Engineer: The target is a PqqD family protein from unclassified candidate division Zixibacteria, possibly just one domain of it.

Target sequence: MNNSDKKSPLEREPYSYRVITDNKVFIYKENRLLIMLRNNQAEDFIKKIGELEGPKAQKYMAKLAEELGPGI

Starting nanobody, numbered sequentially along the chain: QVQLQESGGGLVQAGGSLRLTCALSERISSNYLMGWFRQPPGKEREFVASLIWRSGRTHYTDSVKGRFTISRDNAENTLYLQMNSLKTEDTAVYYCAALDLSIPGGGRAYDYWGQGTQVTVSS

The two are predicted to dock like this:
């Protein structure tokens, strides 16, 4: 029995982001817009994402989607 | 495509200062996040500081706050890292890097990297 699927959904990199201005960021999951960050949230995102790479950046965006996304 | 070239590294005694320069091969658009990273001997590369080119806003890792200053000169198309009060643990190869914020990001590494400049801090 093979068990451990070591790839997580985040390893496929389903999240992406686009910076519109320093104070407006869109976050997508699988190319669908989930969140728009504005003002301080956008600036904080840009600073944080700039120090992360790979799975850590995906995990950060997934966390934001949980905290700020549409919910239902 | 942007090419980055670091300079200004060298040997310095603890407590001393160095200024690193990163020359960019072409004028970048204002929608870039610029960064300095370092790789200490035998360790993984780590974040040092970043600057949003358009606004000039900066961010620093905790261990360098108050000692290092990232800045840019838009007319010279140049990024700087002023390093003061240097410590032996600041010894590393320092890299500048650029991330194009106008392109959708997905957690990729920065788009462009320099070749690095060695900083060695002796006690």
């Amino acid at each position: 029995m093979n068990n451990s699927d070591k790839k997580s959904p985040l390893e496929r990199e389903p999240y992406s982001y686009r910076v519109i201005t320093d104070n407006k960021v869109f976050i997508y999951k699988e190319n669908r817009l989930l969140i728009m960050l504005r003002n301080n949230q956008a600036e904080d995102f840009i600073k944080k994402i700039g120090e992360l790479e790979g799975p850590k950046a995906q995990k950060y965006m997934a966390k934001l989607a949980e905290e700020l996304g549409p919910g239902i | 495509q942007v090419q980055l070239q670091e300079s200004g590294g060298g040997l310095v005694q603890a407590g001393g200062s160095l200024r690193l320069t990163c020359a960019l091969s072409e004028r970048i658009s204002s929608n870039y996040l610029m960064g300095w990273f370092r790789q200490p001997p035998g360790k993984e590369r780590e974040f040092v500081a970043s600057l949003i080119w358009r606004s000039g806003r900066t961010h620093y890792t905790d261990s360098v706050k108050g000692r290092f200053t990232i800045s840019r000169d838009n007319a010279e198309n140049t990024l700087y890292l002023q390093m003061n009060s240097l410590k032996t643990e600041d010894t590393a190869v320092y890299y500048c890097a650029a991330l194009d914020l106008s392109i959708p990001g997905g957690g990729r590494a920065y788009d462009y990297w320099g070749q690095g400049t060695q900083v060695t801090v002796s006690s």

Analyst: All structures and binding outcomes here are computed predictions, not measurements.

Engineer: The first trial is Gly105→Arg in the binder's CDR3. The starting design has no reliable pose, so the glycine has no known contacts. Is the prediction stronger binding, weaker binding or no change?

Analyst: Essentially no change. The arginine variant has no reliable pose either, so there are no contacts to interpret. The starting design remains the template.

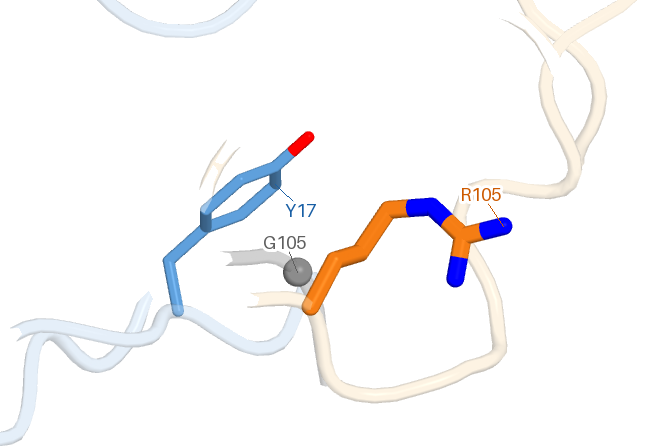
Gly105→Arg with target Tyr17, showing the old side chain in gray, the new one in orange and target residues in blue. Only one of the repeated predictions is pictured each time, with dashes for its possible hydrogen bonds; the text goes by what most predictions agree on, which may be fewer bonds.

Engineer: Arg54 in the binder's CDR2 likewise has no defined contacts. Is predicted binding lower or higher after Arg54→Ser?

Analyst: Higher, and this becomes the template. A pose emerges in which Ser54 grazes target Asp22. A compact polar residue may fit better than the long arginine, though so faint a contact hardly explains the gain.

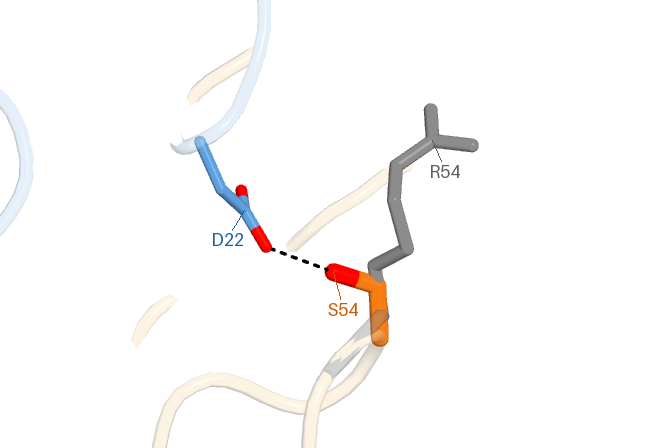
Arg54→Ser, shown with target Asp22.

Engineer: Ser54→Ala alters the residue that grazes target Asp22. A colleague expects poorer binding than the template's. Do the predictions agree?

Analyst: Yes, they do. Ala54 makes no consistent contact with the target. Alanine is serine without its hydroxyl, so polarity seems to matter here as well as size. Ser54 stays.

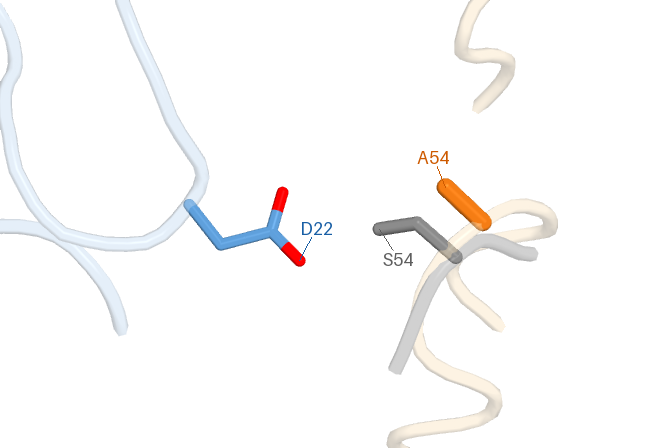
Ser54→Ala, shown with target Asp22.

Engineer: Gly106 in CDR3 lightly brushes target Tyr15, Ser16, Tyr17, Ala57, Gln58 and Met61. Briefly, what does Gly106→Glu do to predicted binding?

Analyst: It impairs it, and the substitution is dropped. The pose becomes uncertain. One possible cause is repulsion between the new carboxylate and nearby target Glu13.

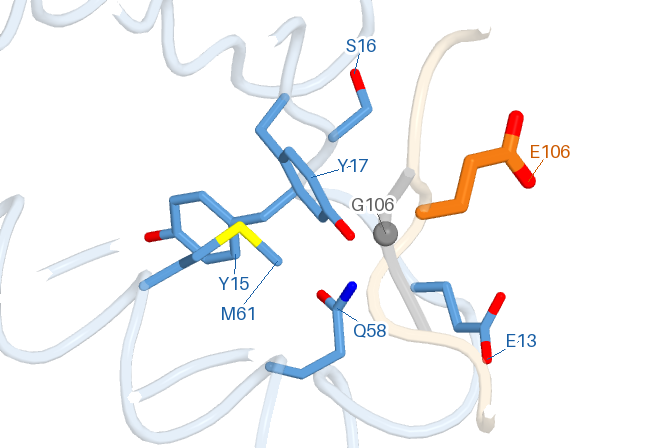
Gly106→Glu, shown with target Glu13, Tyr15, Ser16, Tyr17, Gln58 and Met61.

Engineer: The template's Gly105 forms a backbone-to-backbone hydrogen bond with Tyr17, on a target strand. Is Gly105→Ser expected to enhance affinity, reduce it or be neutral?

Analyst: The prediction is reduced affinity, with no dependable pose. Glycine allows close approach and unusual backbone angles, which this pairing may require. The template keeps it.

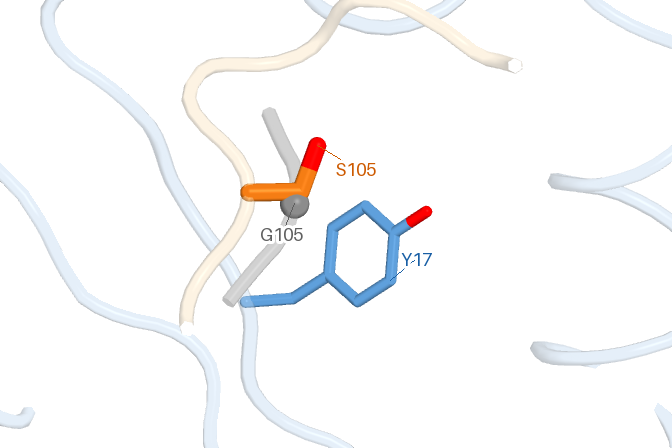
Gly105→Ser, shown with target Tyr17.

Engineer: Would Gly105→Asp, at that same backbone link to target Tyr17, help or hurt the modelled interaction?

Analyst: It hurts, and is not kept. Again no pose can be trusted. Since neutral serine also sets the design back, the likelier problem is having a side chain at all, more than its charge.

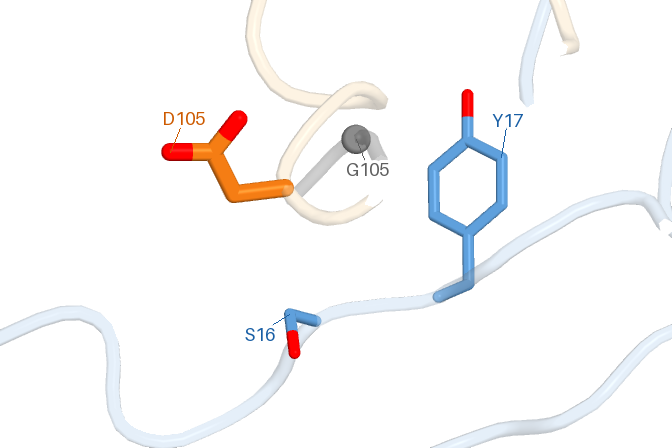
Gly105→Asp, shown with target Ser16 and Tyr17.

Engineer: Leu101 in CDR3 rests against target Val19. Where does Leu101→Ile fall in the predictions: stronger, weaker or unchanged?

Analyst: Weaker, so Leu101 stays. The complex loses its defined pose. Isoleucine is just as large and hydrophobic but branches closer to the backbone, which suggests that shape matters at this patch.

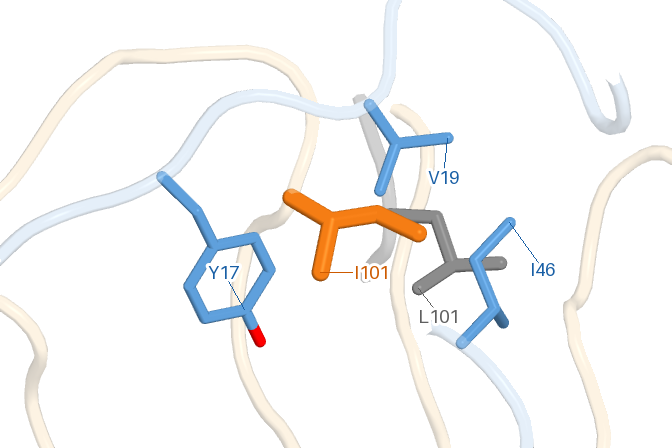
Leu101→Ile, shown with target Tyr17, Val19 and Ile46.

Engineer: Back to binder Ser54 and its light touch on target Asp22. Does Ser54→Asn raise or lower predicted binding?

Analyst: Neither; it is about the same, and the template is unchanged. Asn54 has no persistent target contact, so touching Asp22 appears dispensable. Serine and asparagine are both small and polar, which may suit the loop itself or its exposure to water.

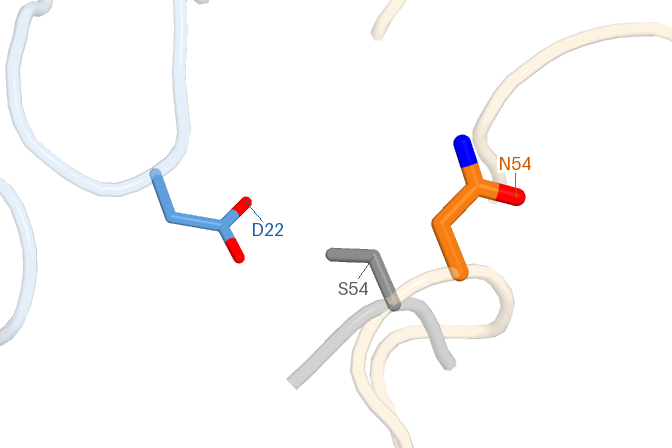
Ser54→Asn, shown with target Asp22.

Engineer: Pro104 in CDR3 only skims target Tyr17 and Arg18. My colleague thinks Pro104→Ile would bind more poorly. What is your view?

Analyst: Predicted binding is comparable. Ile104 lies against target Arg18, but with no net benefit, perhaps because the added packing offsets the loss of proline's rigidity. Pro104 stays.

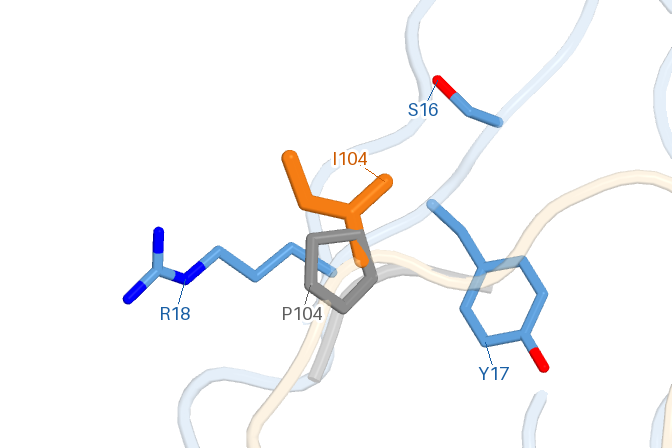
Pro104→Ile, shown with target Ser16, Tyr17 and Arg18.

Engineer: And Pro104→Leu, replacing the same light contacts with target Tyr17 and Arg18? What is the computed effect?

Analyst: No real effect, so it is not adopted. Leu104 settles against target Ser16 and Tyr28. The position seems to tolerate different hydrophobic shapes without rewarding their extra contacts.

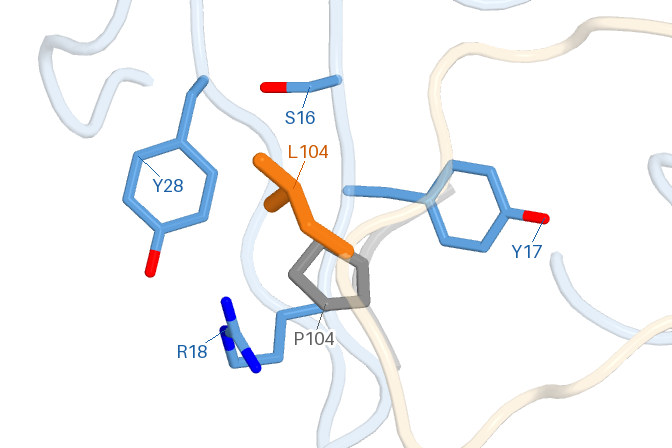
Pro104→Leu, shown with target Ser16, Tyr17, Arg18 and Tyr28.

Engineer: Gly105→Tyr puts an aromatic ring on the residue whose backbone pairs with target Tyr17. How would you classify its predicted effect on affinity?

Analyst: Affinity-reducing, with no credible pose, so Gly105 stays. Serine, aspartate and tyrosine all unsettle this template, consistent with a need for glycine. Arginine's neutral result comes from a design with no pose to lose.

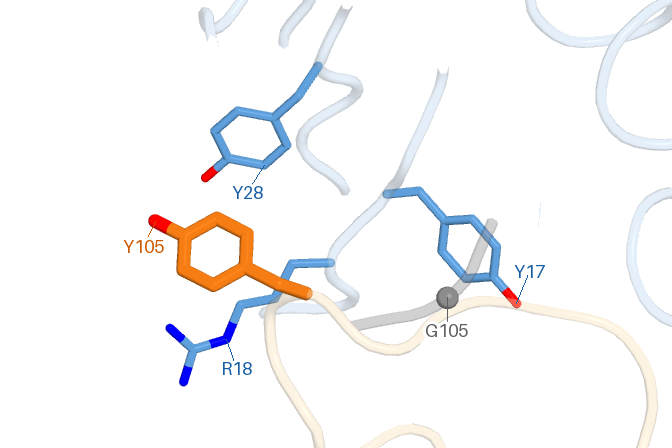
Gly105→Tyr laid onto the template's pose, shown with target Tyr17, Arg18 and Tyr28.

Engineer: Arg57 in CDR2 lies against Glu43, on a target helix, and forms a salt bridge with it. Is Arg57→Gly predicted to help or hurt?

Analyst: To help, and it joins Ser54 in the new template. Gly57 merely brushes target Glu43 and Lys47. Elsewhere, binder Ile52 gains packing on Glu43, and binder Gly107 gains a backbone-to-backbone hydrogen bond with target Gly54, while framework Phe47 loses its contact with target Gly50. Removing the arginine may let the binder reseat in a way that outweighs the salt bridge.

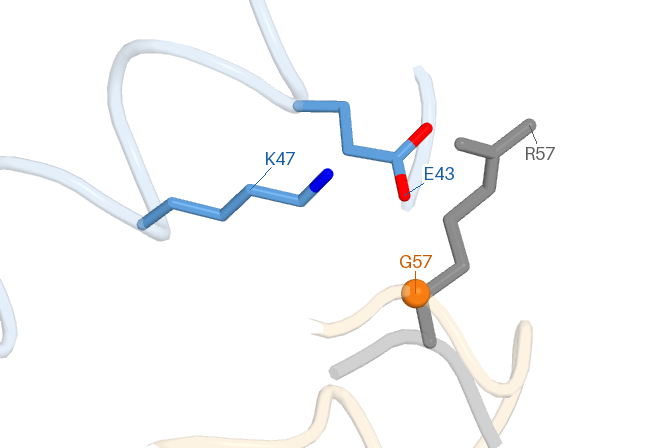
Arg57→Gly, shown with target Glu43 and Lys47.

Engineer: In this template, the backbone of Gly106 hydrogen-bonds to target Gln58. Does Gly106→Tyr give a stronger binder, a weaker one or no change?

Analyst: A stronger one, by prediction, and it becomes the template. Tyr106 keeps that bond and packs against target Glu13 and Ser16. Binder Arg108 also gains packing and a salt bridge with Glu13. The broad, uncharged ring probably covers surface that glycine leaves bare, and may help align that charge pair.

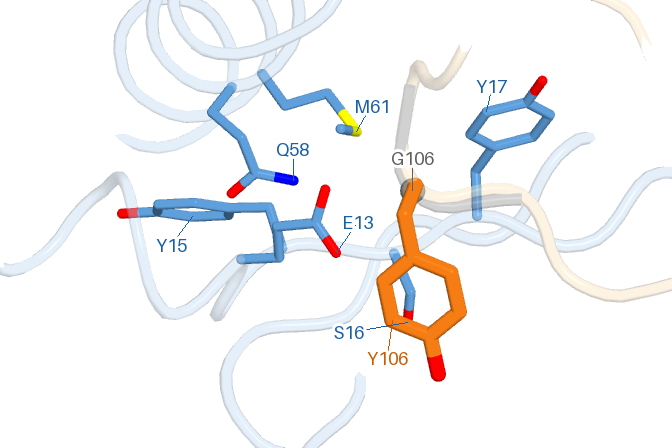
Gly106→Tyr, shown with target Glu13, Tyr15, Ser16, Tyr17, Gln58 and Met61.

Engineer: With Tyr106 lying on target Glu13 and Ser16 and its backbone bonded to Gln58, is modelled binding lower or higher after Tyr106→Ser?

Analyst: Lower, so Tyr106 stays. Ser106 keeps the Gln58 bond and both touches and hydrogen-bonds to Glu13. But the Ser16 packing goes, as do binder Arg108's contacts with Glu13. A hydroxyl alone apparently cannot replace the ring.

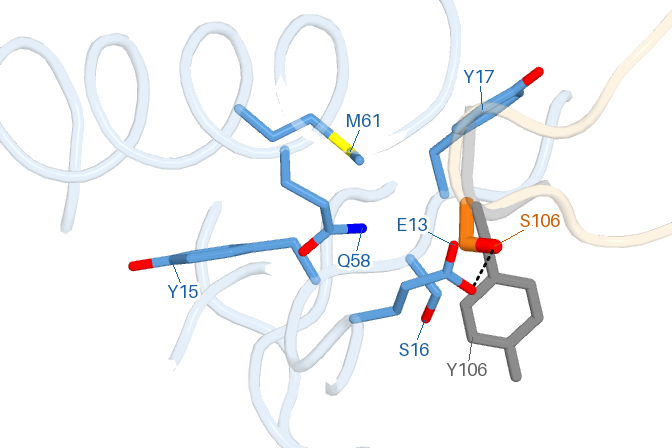
Tyr106→Ser, shown with target Glu13, Tyr15, Ser16, Tyr17, Gln58 and Met61.

Engineer: Tyr106→Lys puts a positive charge in place of the ring on target Glu13 and Ser16. Is my colleague justified in expecting poorer binding?

Analyst: Yes, according to the prediction, and tyrosine is retained. Lys106 keeps the Ser16 packing and Gln58 bond, and hydrogen-bonds to Glu13's backbone without forming a salt bridge. Binder Arg108 loses its hold on Glu13, and framework Arg45 loses its salt bridge with target Glu53. A flexible, charged chain may support the neighboring contacts less well than a ring.

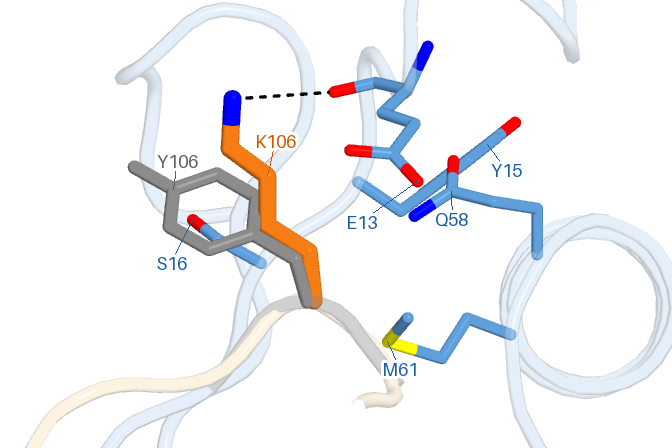
Tyr106→Lys, shown with target Glu13, Tyr15, Ser16, Gln58 and Met61.

Engineer: Tyr110 in CDR3 rests on target Gly50 and hydrogen-bonds to its backbone. In short, what does Tyr110→Thr do to predicted binding?

Analyst: It impairs it severely, and is discarded. Thr110 makes no lasting target contact. Binder Arg45 loses its salt bridge with Glu53, and Arg108 loses its packing and salt bridge with Glu13. Glycine leaves the target's helix backbone exposed to a flat ring, and threonine is probably too short to reach it.

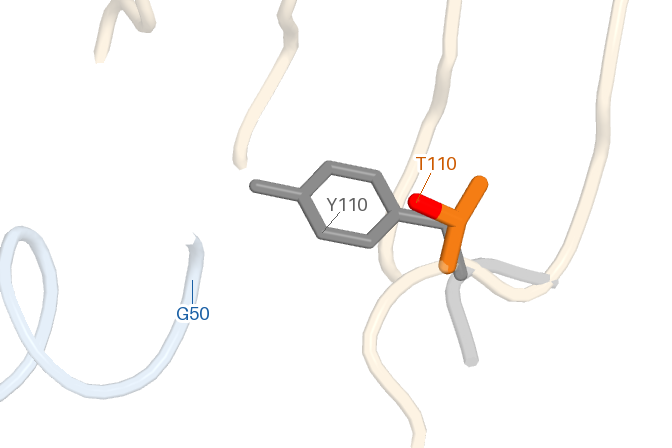
Tyr110→Thr, shown with target Gly50.

Engineer: Which design comes out best overall?

Analyst: The one carrying Arg54→Ser + Arg57→Gly + Gly106→Tyr. It is predicted to bind far better than the start, with a confidently modelled interface.

Its sequence: QVQLQESGGGLVQAGGSLRLTCALSERISSNYLMGWFRQPPGKEREFVASLIWSSGGTHYTDSVKGRFTISRDNAENTLYLQMNSLKTEDTAVYYCAALDLSIPGYGRAYDYWGQGTQVTVSS

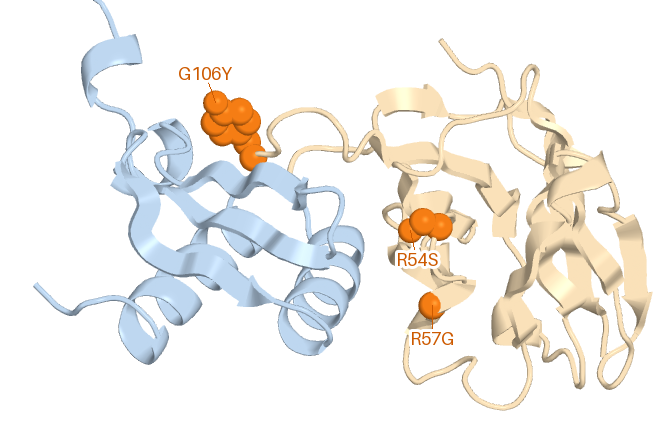
The whole final complex, with the target in pale blue, the binder in pale orange and side chains that differ from the start as orange spheres.

Engineer: What does this target want from a binder?

Analyst: The predictions favor a CDR3 that combines backbone hydrogen bonds with two aromatic rings. Binder Gly105 pairs with target Tyr17, and Gly107 with target Gly54. Tyr106 covers target Glu13 and Ser16 while its backbone bonds to Gln58, and Tyr110 anchors on target Gly50. Leucine is preferred to isoleucine at 101, against target Val19 and Ile46, whereas 104 accepts proline, isoleucine or leucine. In CDR2, the predictions favor a small polar residue at 54 and glycine over arginine at 57.

Other modelled contacts are not tested by substitution. Binder Arg108 and Arg45 form salt bridges with target Glu13 and Glu53. Along the target helix, binder Leu33 meets Ile46, Ile52 packs on Glu43, Ile46 and Lys47, and Phe47 lies on Glu51. Binder Ser55, the Thr58 backbone and His59 hydrogen-bond to target Glu43, Lys47 and Glu51, respectively.

The predictions argue against adding a side chain at binder position 105, using alanine or arginine at 54, placing glutamate, serine or lysine at 106 and, above all, trading the ring at 110 for a short side chain.